The target was a transcriptional regulator of the PadR family from Eubacteriales.

Target sequence: MTYQVTAPLLDACVLGILEKEDYYGYTLTQKVQEVIDISESTLYPVLRRLQKEGELATYDSPVQGRNRRYYRITPAGKEKLKFYKKEWKSYKEGIDRLLSGKLNVEFSFSVNINNGKGAKGNE

Starting minibinder sequence: GRKLTEAEIQARIDEVIESKKGYLGAEGLDDLRDSLETMFADAPQNPTEAKFMSQAEEMAVAQKQIALAQ

The two are predicted to dock like this:
Amino acid sequence: MTYQVTAPLLDACVLGILEKEDYYGYTLTQKVQEVIDISESTLYPVLRRLQKEGELATYDSPVQGRNRRYYRITPAGKEKLKFYKKEWKSYKEGIDRLLSGKLNVEFSFSVNINNGKGAKGNE
Amino acid sequence: GRKLTEAEIQARIDEVIESKKGYLGAEGLDDLRDSLETMFADAPQNPTEAKFMSQAEEMAVAQKQIALAQ
Repeated sequence: MTYQVTAPLLDACVLGILEKEDYYGYTLTQKVQEVIDISESTLYPVLRRLQKEGELATYDSPVQGRNRRYYRITPAGKEKLKFYKKEWKSYKEGIDRLLSGKLNVEFSFSVNINNGKGAKGNE
Repeated sequence: GRKLTEAEIQARIDEVIESKKGYLGAEGLDDLRDSLETMFADAPQNPTEAKFMSQAEEMAVAQKQIALAQ
């Protein structure tokens, strides 16, 4: 992937997927991998961290003789997702303007691609 | 391949944990271990199960989308 996905952006993508539907860990990983080139061994620690921070909850559902751990977004996770969506909108608008070549002296903005370590930051 | 025994899974996890001891603190290593144990517990046991799990999830999502459109 030419552009790196930062830790806050990865968190936002996971929460965004779970806002629509609960997934168990294996299929959640596959959903993320449809867009982001990331390993299971990198993603599962992210799921654990979001759970410990309270943005995700888990529940177990036995299916076909196997216990499956599903991930569900929490109210705190939805709140964090709202923040991430707002931040992404500003970031995307600024980057789109630079990529389009439509630079105006009538405005300025601060592009915050990597605010130190981000919310939990690092790549 | 054959499915891994619990001992074989733990040995692989121990190997990864050992490789990270210089980079993570005790809590970080505990979290990594928990994550890897969950990953292995979630993984399909063979290629046929992997295909079934993906198809079953696709069917469940499609069924929920149909119900929401009602």

All structures and outcomes described here were predicted by computation, and none was measured in the laboratory.

The first mutant, Val61His in helix 3 of the binder, was neither favored nor disfavored by the calculation. With either side chain, the binder could not be placed reliably on the target, so there were no contacts to compare. The starting design remained the current lead.

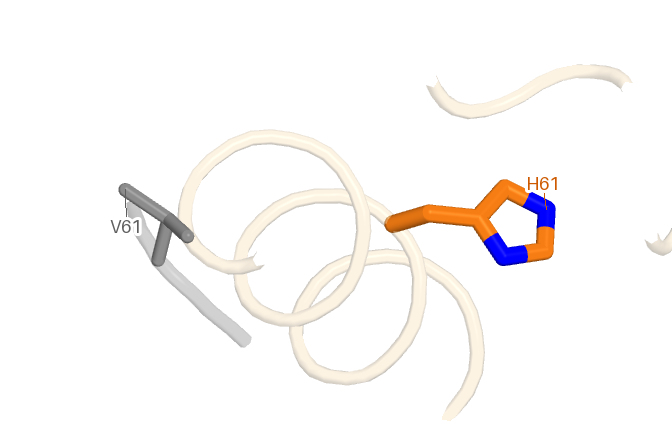
Val61His, with the old binder overlaid on the new pose and no target residue near enough to draw; close-ups show old side chains in gray, new ones in orange and target residues in blue. Throughout, dashed lines are the polar contacts of just the one model drawn; some don't hold up in repeat predictions, and the text doesn't count them.

Asn46Pro, in a binder loop, was disfavored. Proline restricts the backbone and may have suited this loop poorly, but neither design had a dependable binding mode from which to confirm a cause.

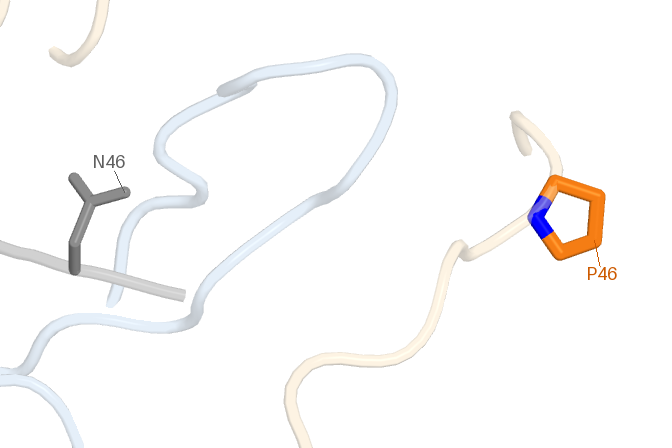
Asn46Pro, with the old binder overlaid on the new pose and no target residue within drawing range.

The calculation also disfavored Asp42Tyr in helix 2. The swap exchanged a short, negatively charged side chain for a bulky aromatic one. The binder's placement was uncertain both before and after, so no particular contact could be blamed.

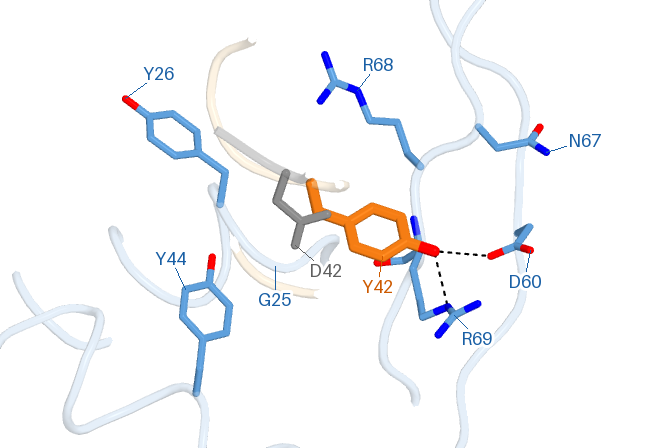
Asp42Tyr among target residues including Tyr26, Tyr44, Arg68 and Arg69.

Ala60Lys, in helix 3, made little difference. Adding a long, positively charged side chain left the complex as poorly defined as before, and the swap was not kept.

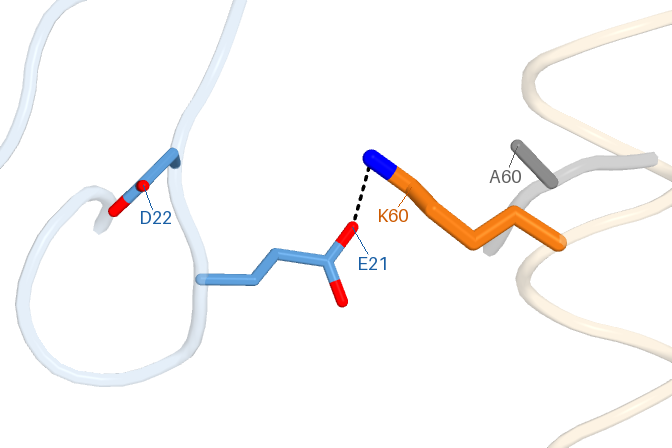
Ala60Lys with target Glu21 and Asp22.

Thr38Gln, in helix 2, was favored by the calculation, and this mutant became the current lead. Whereas the threonine design had no settled position on the target, Gln38 lay against target Tyr44 and Arg69. Glutamine reaches farther than threonine and, lacking its β-branch, is better suited to a helix. Either property may have helped seat helix 2 against these large side chains.

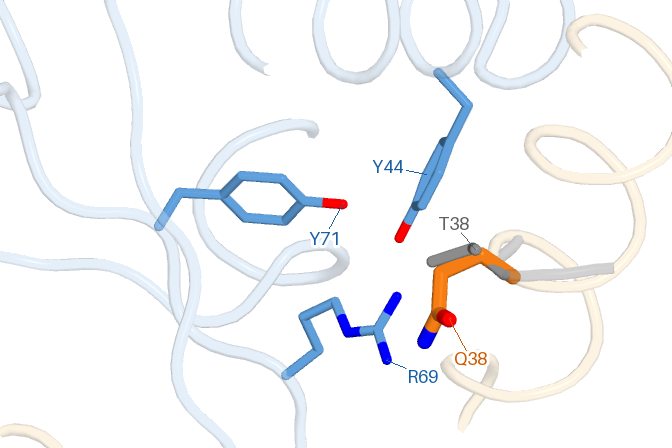
Thr38Gln with target Tyr44, Arg69 and Tyr71.

On that background, Lys64Arg in helix 3 was essentially neutral. Lys64 had only grazed target Asp22, and the arginine found no lasting partner, suggesting that this marginal contact contributed little.

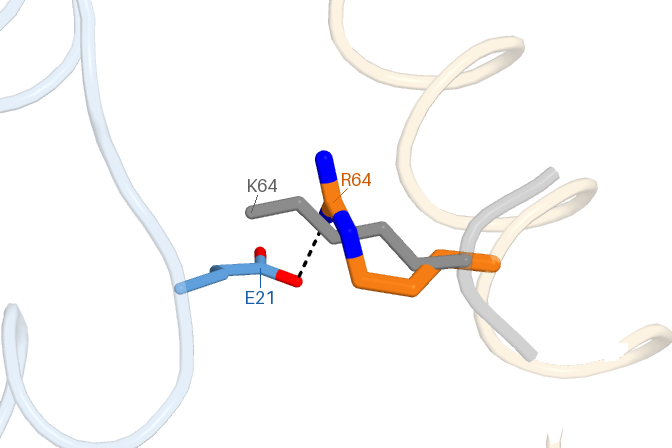
Lys64Arg near target Glu21, with the old binder overlaid on the new pose.

Asp42Gly was disfavored relative to the current lead. In helix 2, Asp42 had rested against target Tyr24 and Tyr44, with a backbone hydrogen bond to the former and a hydrogen bond to the latter. With glycine, the binder could no longer be positioned with confidence. Removing the side chain probably cost its interactions with the tyrosines and may also have loosened the helix. The earlier tyrosine mutant suggested that bulk was no substitute for aspartate.

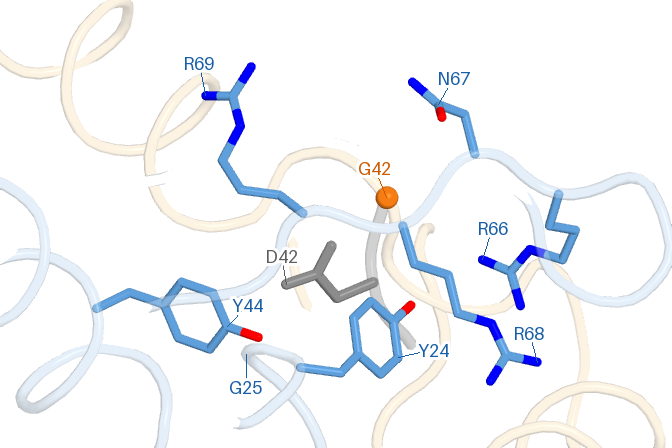
Asp42Gly overlaid on the earlier design's pose, with target residues including Tyr24, Tyr44 and Arg68.

The calculation was indifferent to Glu27Asp in helix 2. Shortening the acidic side chain removed its salt bridge to target Lys52, while a hydrogen bond appeared elsewhere, between binder Glu57 and target Tyr70. Either the salt bridge was worth little or the new bond offset its loss. Glu27 was retained.

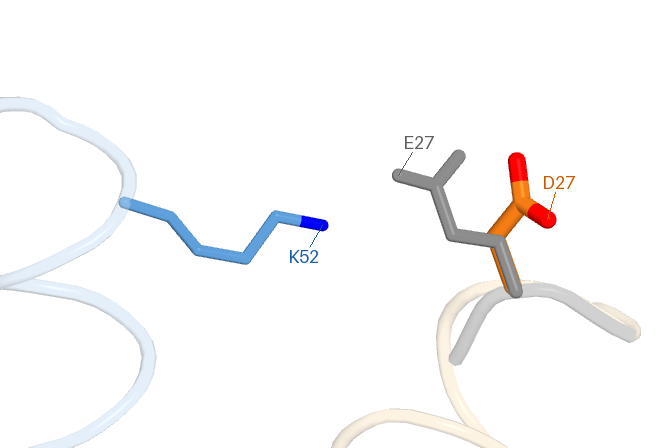
Glu27Asp with target Lys52.

Ser35Met, also in helix 2, was disfavored. The small serine had fitted against target Tyr44, Pro45 and Arg48, whereas the methionine mutant had no reliable binding mode. The helix probably approached the target too closely here to accommodate a long side chain, even one offering more hydrophobic surface.

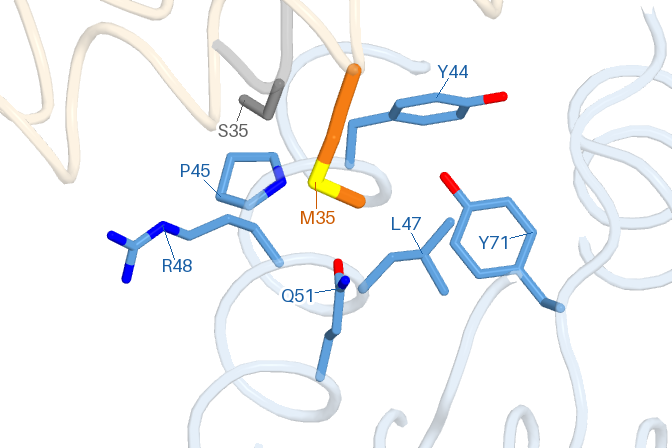
Ser35Met among target residues including Tyr44, Pro45 and Arg48.

Asp42Val was strongly disfavored by the calculation. The aspartate's packing and hydrogen bonds with target Tyr24 and Tyr44 again gave way to an uncertain complex. Valine has a nonpolar, β-branched side chain that cannot accept a hydrogen bond and is less comfortable in a helix. With tyrosine, glycine and valine all disfavored, the simplest inference was that this position called for the compact carboxylate of aspartate.

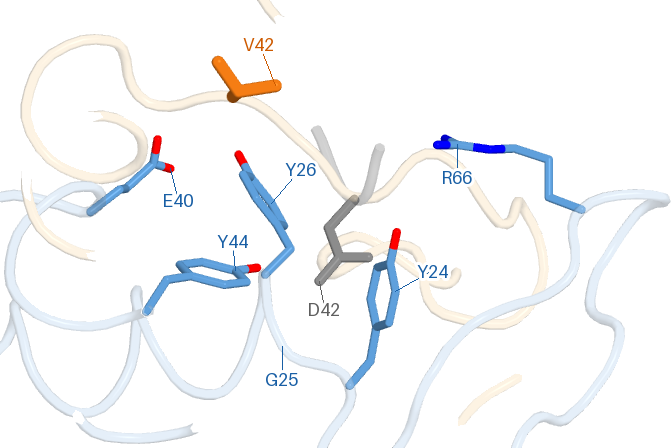
Asp42Val overlaid on the earlier design's pose, with target residues including Tyr24, Tyr26 and Tyr44.

Asp34Gly, in helix 2, came out about level with the current lead and was not carried forward. Asp34 had formed a salt bridge with target Arg48, which the glycine merely brushed. As at binder position 27, a charge pair appeared dispensable, perhaps because salt bridges exposed to water often yield little net stabilization.

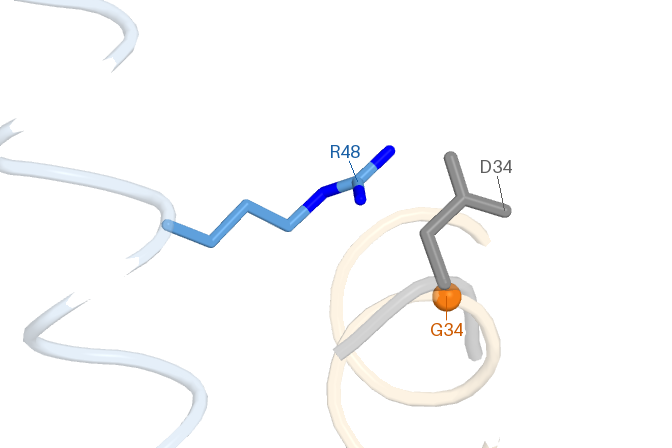
Asp34Gly with target Arg48.

In helix 1, Glu6Asp had no appreciable effect. Neither residue engaged the target in a sustained way, and the swap preserved the negative charge, so there was little for it to disturb.

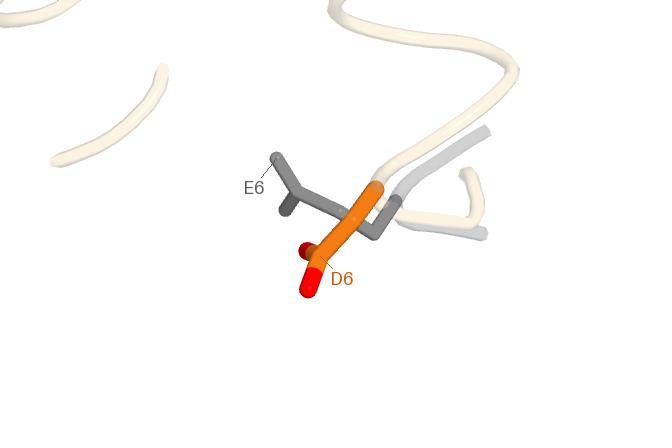
Glu6Asp, with no target residue close enough to be shown.

Lys21Arg, in the same helix, was likewise neither favored nor disfavored. One basic side chain replaced another, and neither held a persistent contact with the target. The current lead still carried Thr38Gln alone.

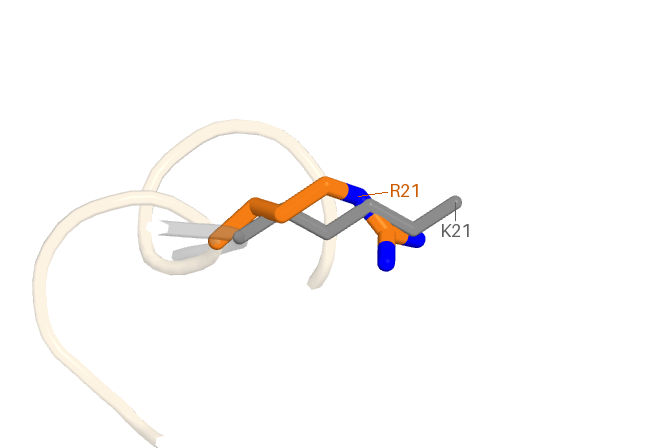
Lys21Arg, with no target residue within drawing range.

The calculation strongly disfavored Gln38Arg in helix 2. Glutamine had nestled against target Tyr44 and Arg69, but with arginine the binder lost its well-defined placement. A longer, positively charged side chain may have been crowded there or repelled by target Arg69. Taken with the original threonine, the result suggested that the site suited a neutral residue of intermediate reach.

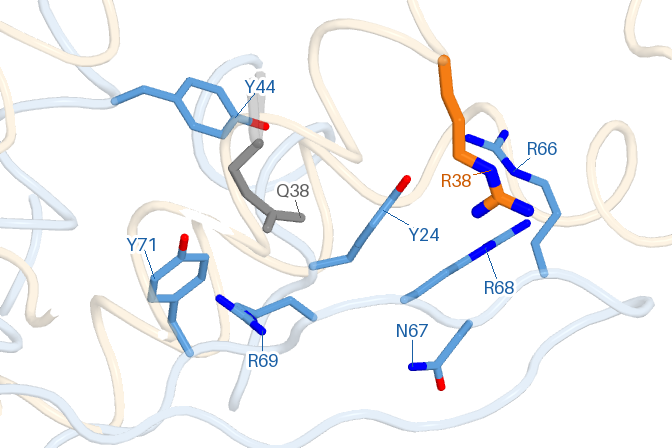
Gln38Arg overlaid on the earlier design's pose, with target residues including Tyr44, Arg66, Arg68 and Arg69.

Ala43Met, in the loop after helix 2, was strongly favored and joined Thr38Gln in the current lead. Ala43 had made a backbone hydrogen bond to target Arg66, yet Met43 had no stable contact with the target at all. Instead, the binder shifted. Its Glu27 came to rest against target Lys52, its Asp34 gained a salt bridge to target Arg69, and its Gln55 gained a backbone hydrogen bond to target Ser41. In exchange, binder Leu36 and Glu49 lost their packing against target Ser41 and Arg66, respectively, and binder Asp42 lost its backbone hydrogen bond to target Tyr24. Methionine may have altered the loop or the binder's internal packing and so reseated the helices, but its own contacts did not explain the gain.

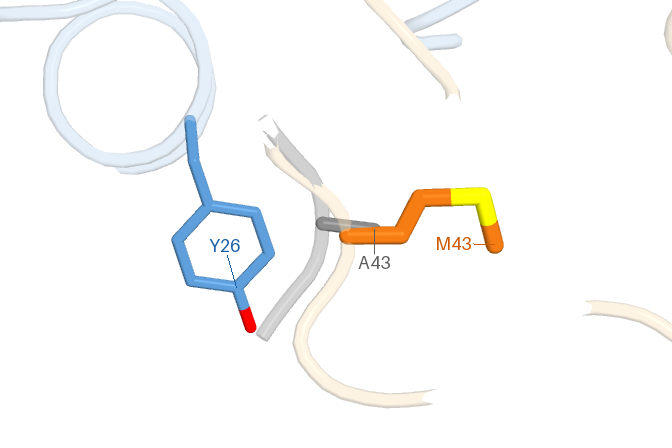
Ala43Met with target Tyr26.

Ala41Met, in helix 2, left the outcome much the same and was not adopted. Both residues made backbone hydrogen bonds to target Arg66 and Arg68, consistent with interactions that depended little on the side chain. Binder Gln38 lost a hydrogen bond to target Arg69, and binder Ile66 lost contact with target Val46, at no evident net cost.

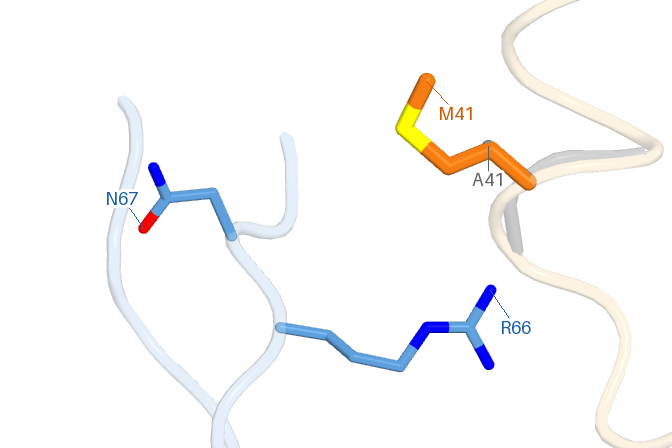
Ala41Met with target Arg66 and Asn67.

Ile66Trp, in helix 3, was disfavored by the calculation. Isoleucine had sat against target Pro45, Val46 and Arg49. Tryptophan kept those partners and also reached target Ala7, but binder Ser35 lost its contact with target Pro45. The large indole ring may have gained its extra surface at the expense of the close fit of helix 2.

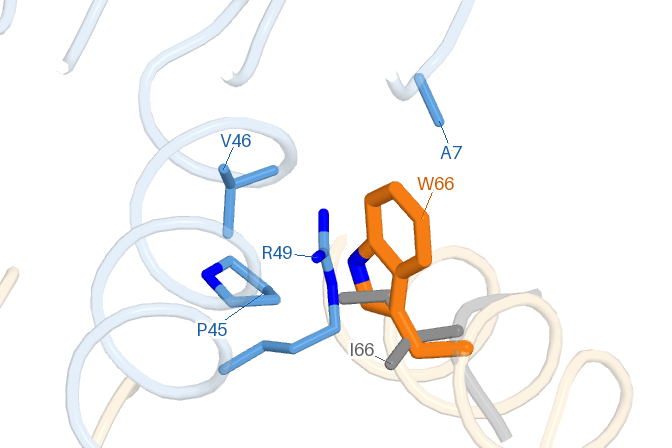
Ile66Trp with target Ala7, Pro45, Val46 and Arg49.

The best design overall was therefore Thr38Gln/Ala43Met, which was strongly favored over the starting binder and had a confidently predicted interface.

Final sequence: GRKLTEAEIQARIDEVIESKKGYLGAEGLDDLRDSLEQMFADMPQNPTEAKFMSQAEEMAVAQKQIALAQ

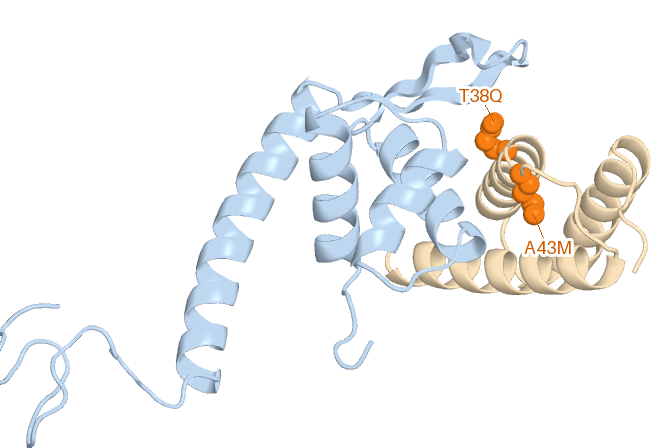
The whole final complex, with the target in pale blue, the binder in pale orange and the side chains changed by Thr38Gln/Ala43Met as orange spheres.

Taken together, the predictions favored a binder that laid helix 2 across target Tyr44 and Pro45 and offered acidic groups to the surrounding basic residues. The clearest preference was for aspartate at binder position 42, which in the final model contacted target Tyr24, hydrogen-bonded to Tyr44 and formed a salt bridge with Arg68. Position 38 was best served by neutral glutamine beside target Tyr44 and Arg69, and position 35 by a small serine. Binder Glu27, Asp31 and Asp34 formed a network of salt bridges with target Lys52, Arg48 and Arg69, although the pairs at positions 27 and 34 were individually dispensable when tested before the binder shifted.

On helix 3, the predictions preferred the moderate hydrophobic bulk of Ile66 against target Pro45, Val46 and Arg49. Binder Gln55, Glu58, Met59 and Ala62, together with Met39 from helix 2, covered the target region from Ser39 to Pro45, and binder Pro44 met target Tyr26, but none of these positions was varied. Binder position 41 contributed backbone hydrogen bonds with either alanine or methionine, while methionine at 43 was favored for apparently indirect reasons. The choices to avoid, as computed, were tyrosine, glycine or valine in place of Asp42, arginine or the shorter threonine at 38, added bulk at 35 or 66, and, on the evidence of the starting design alone, proline at 46.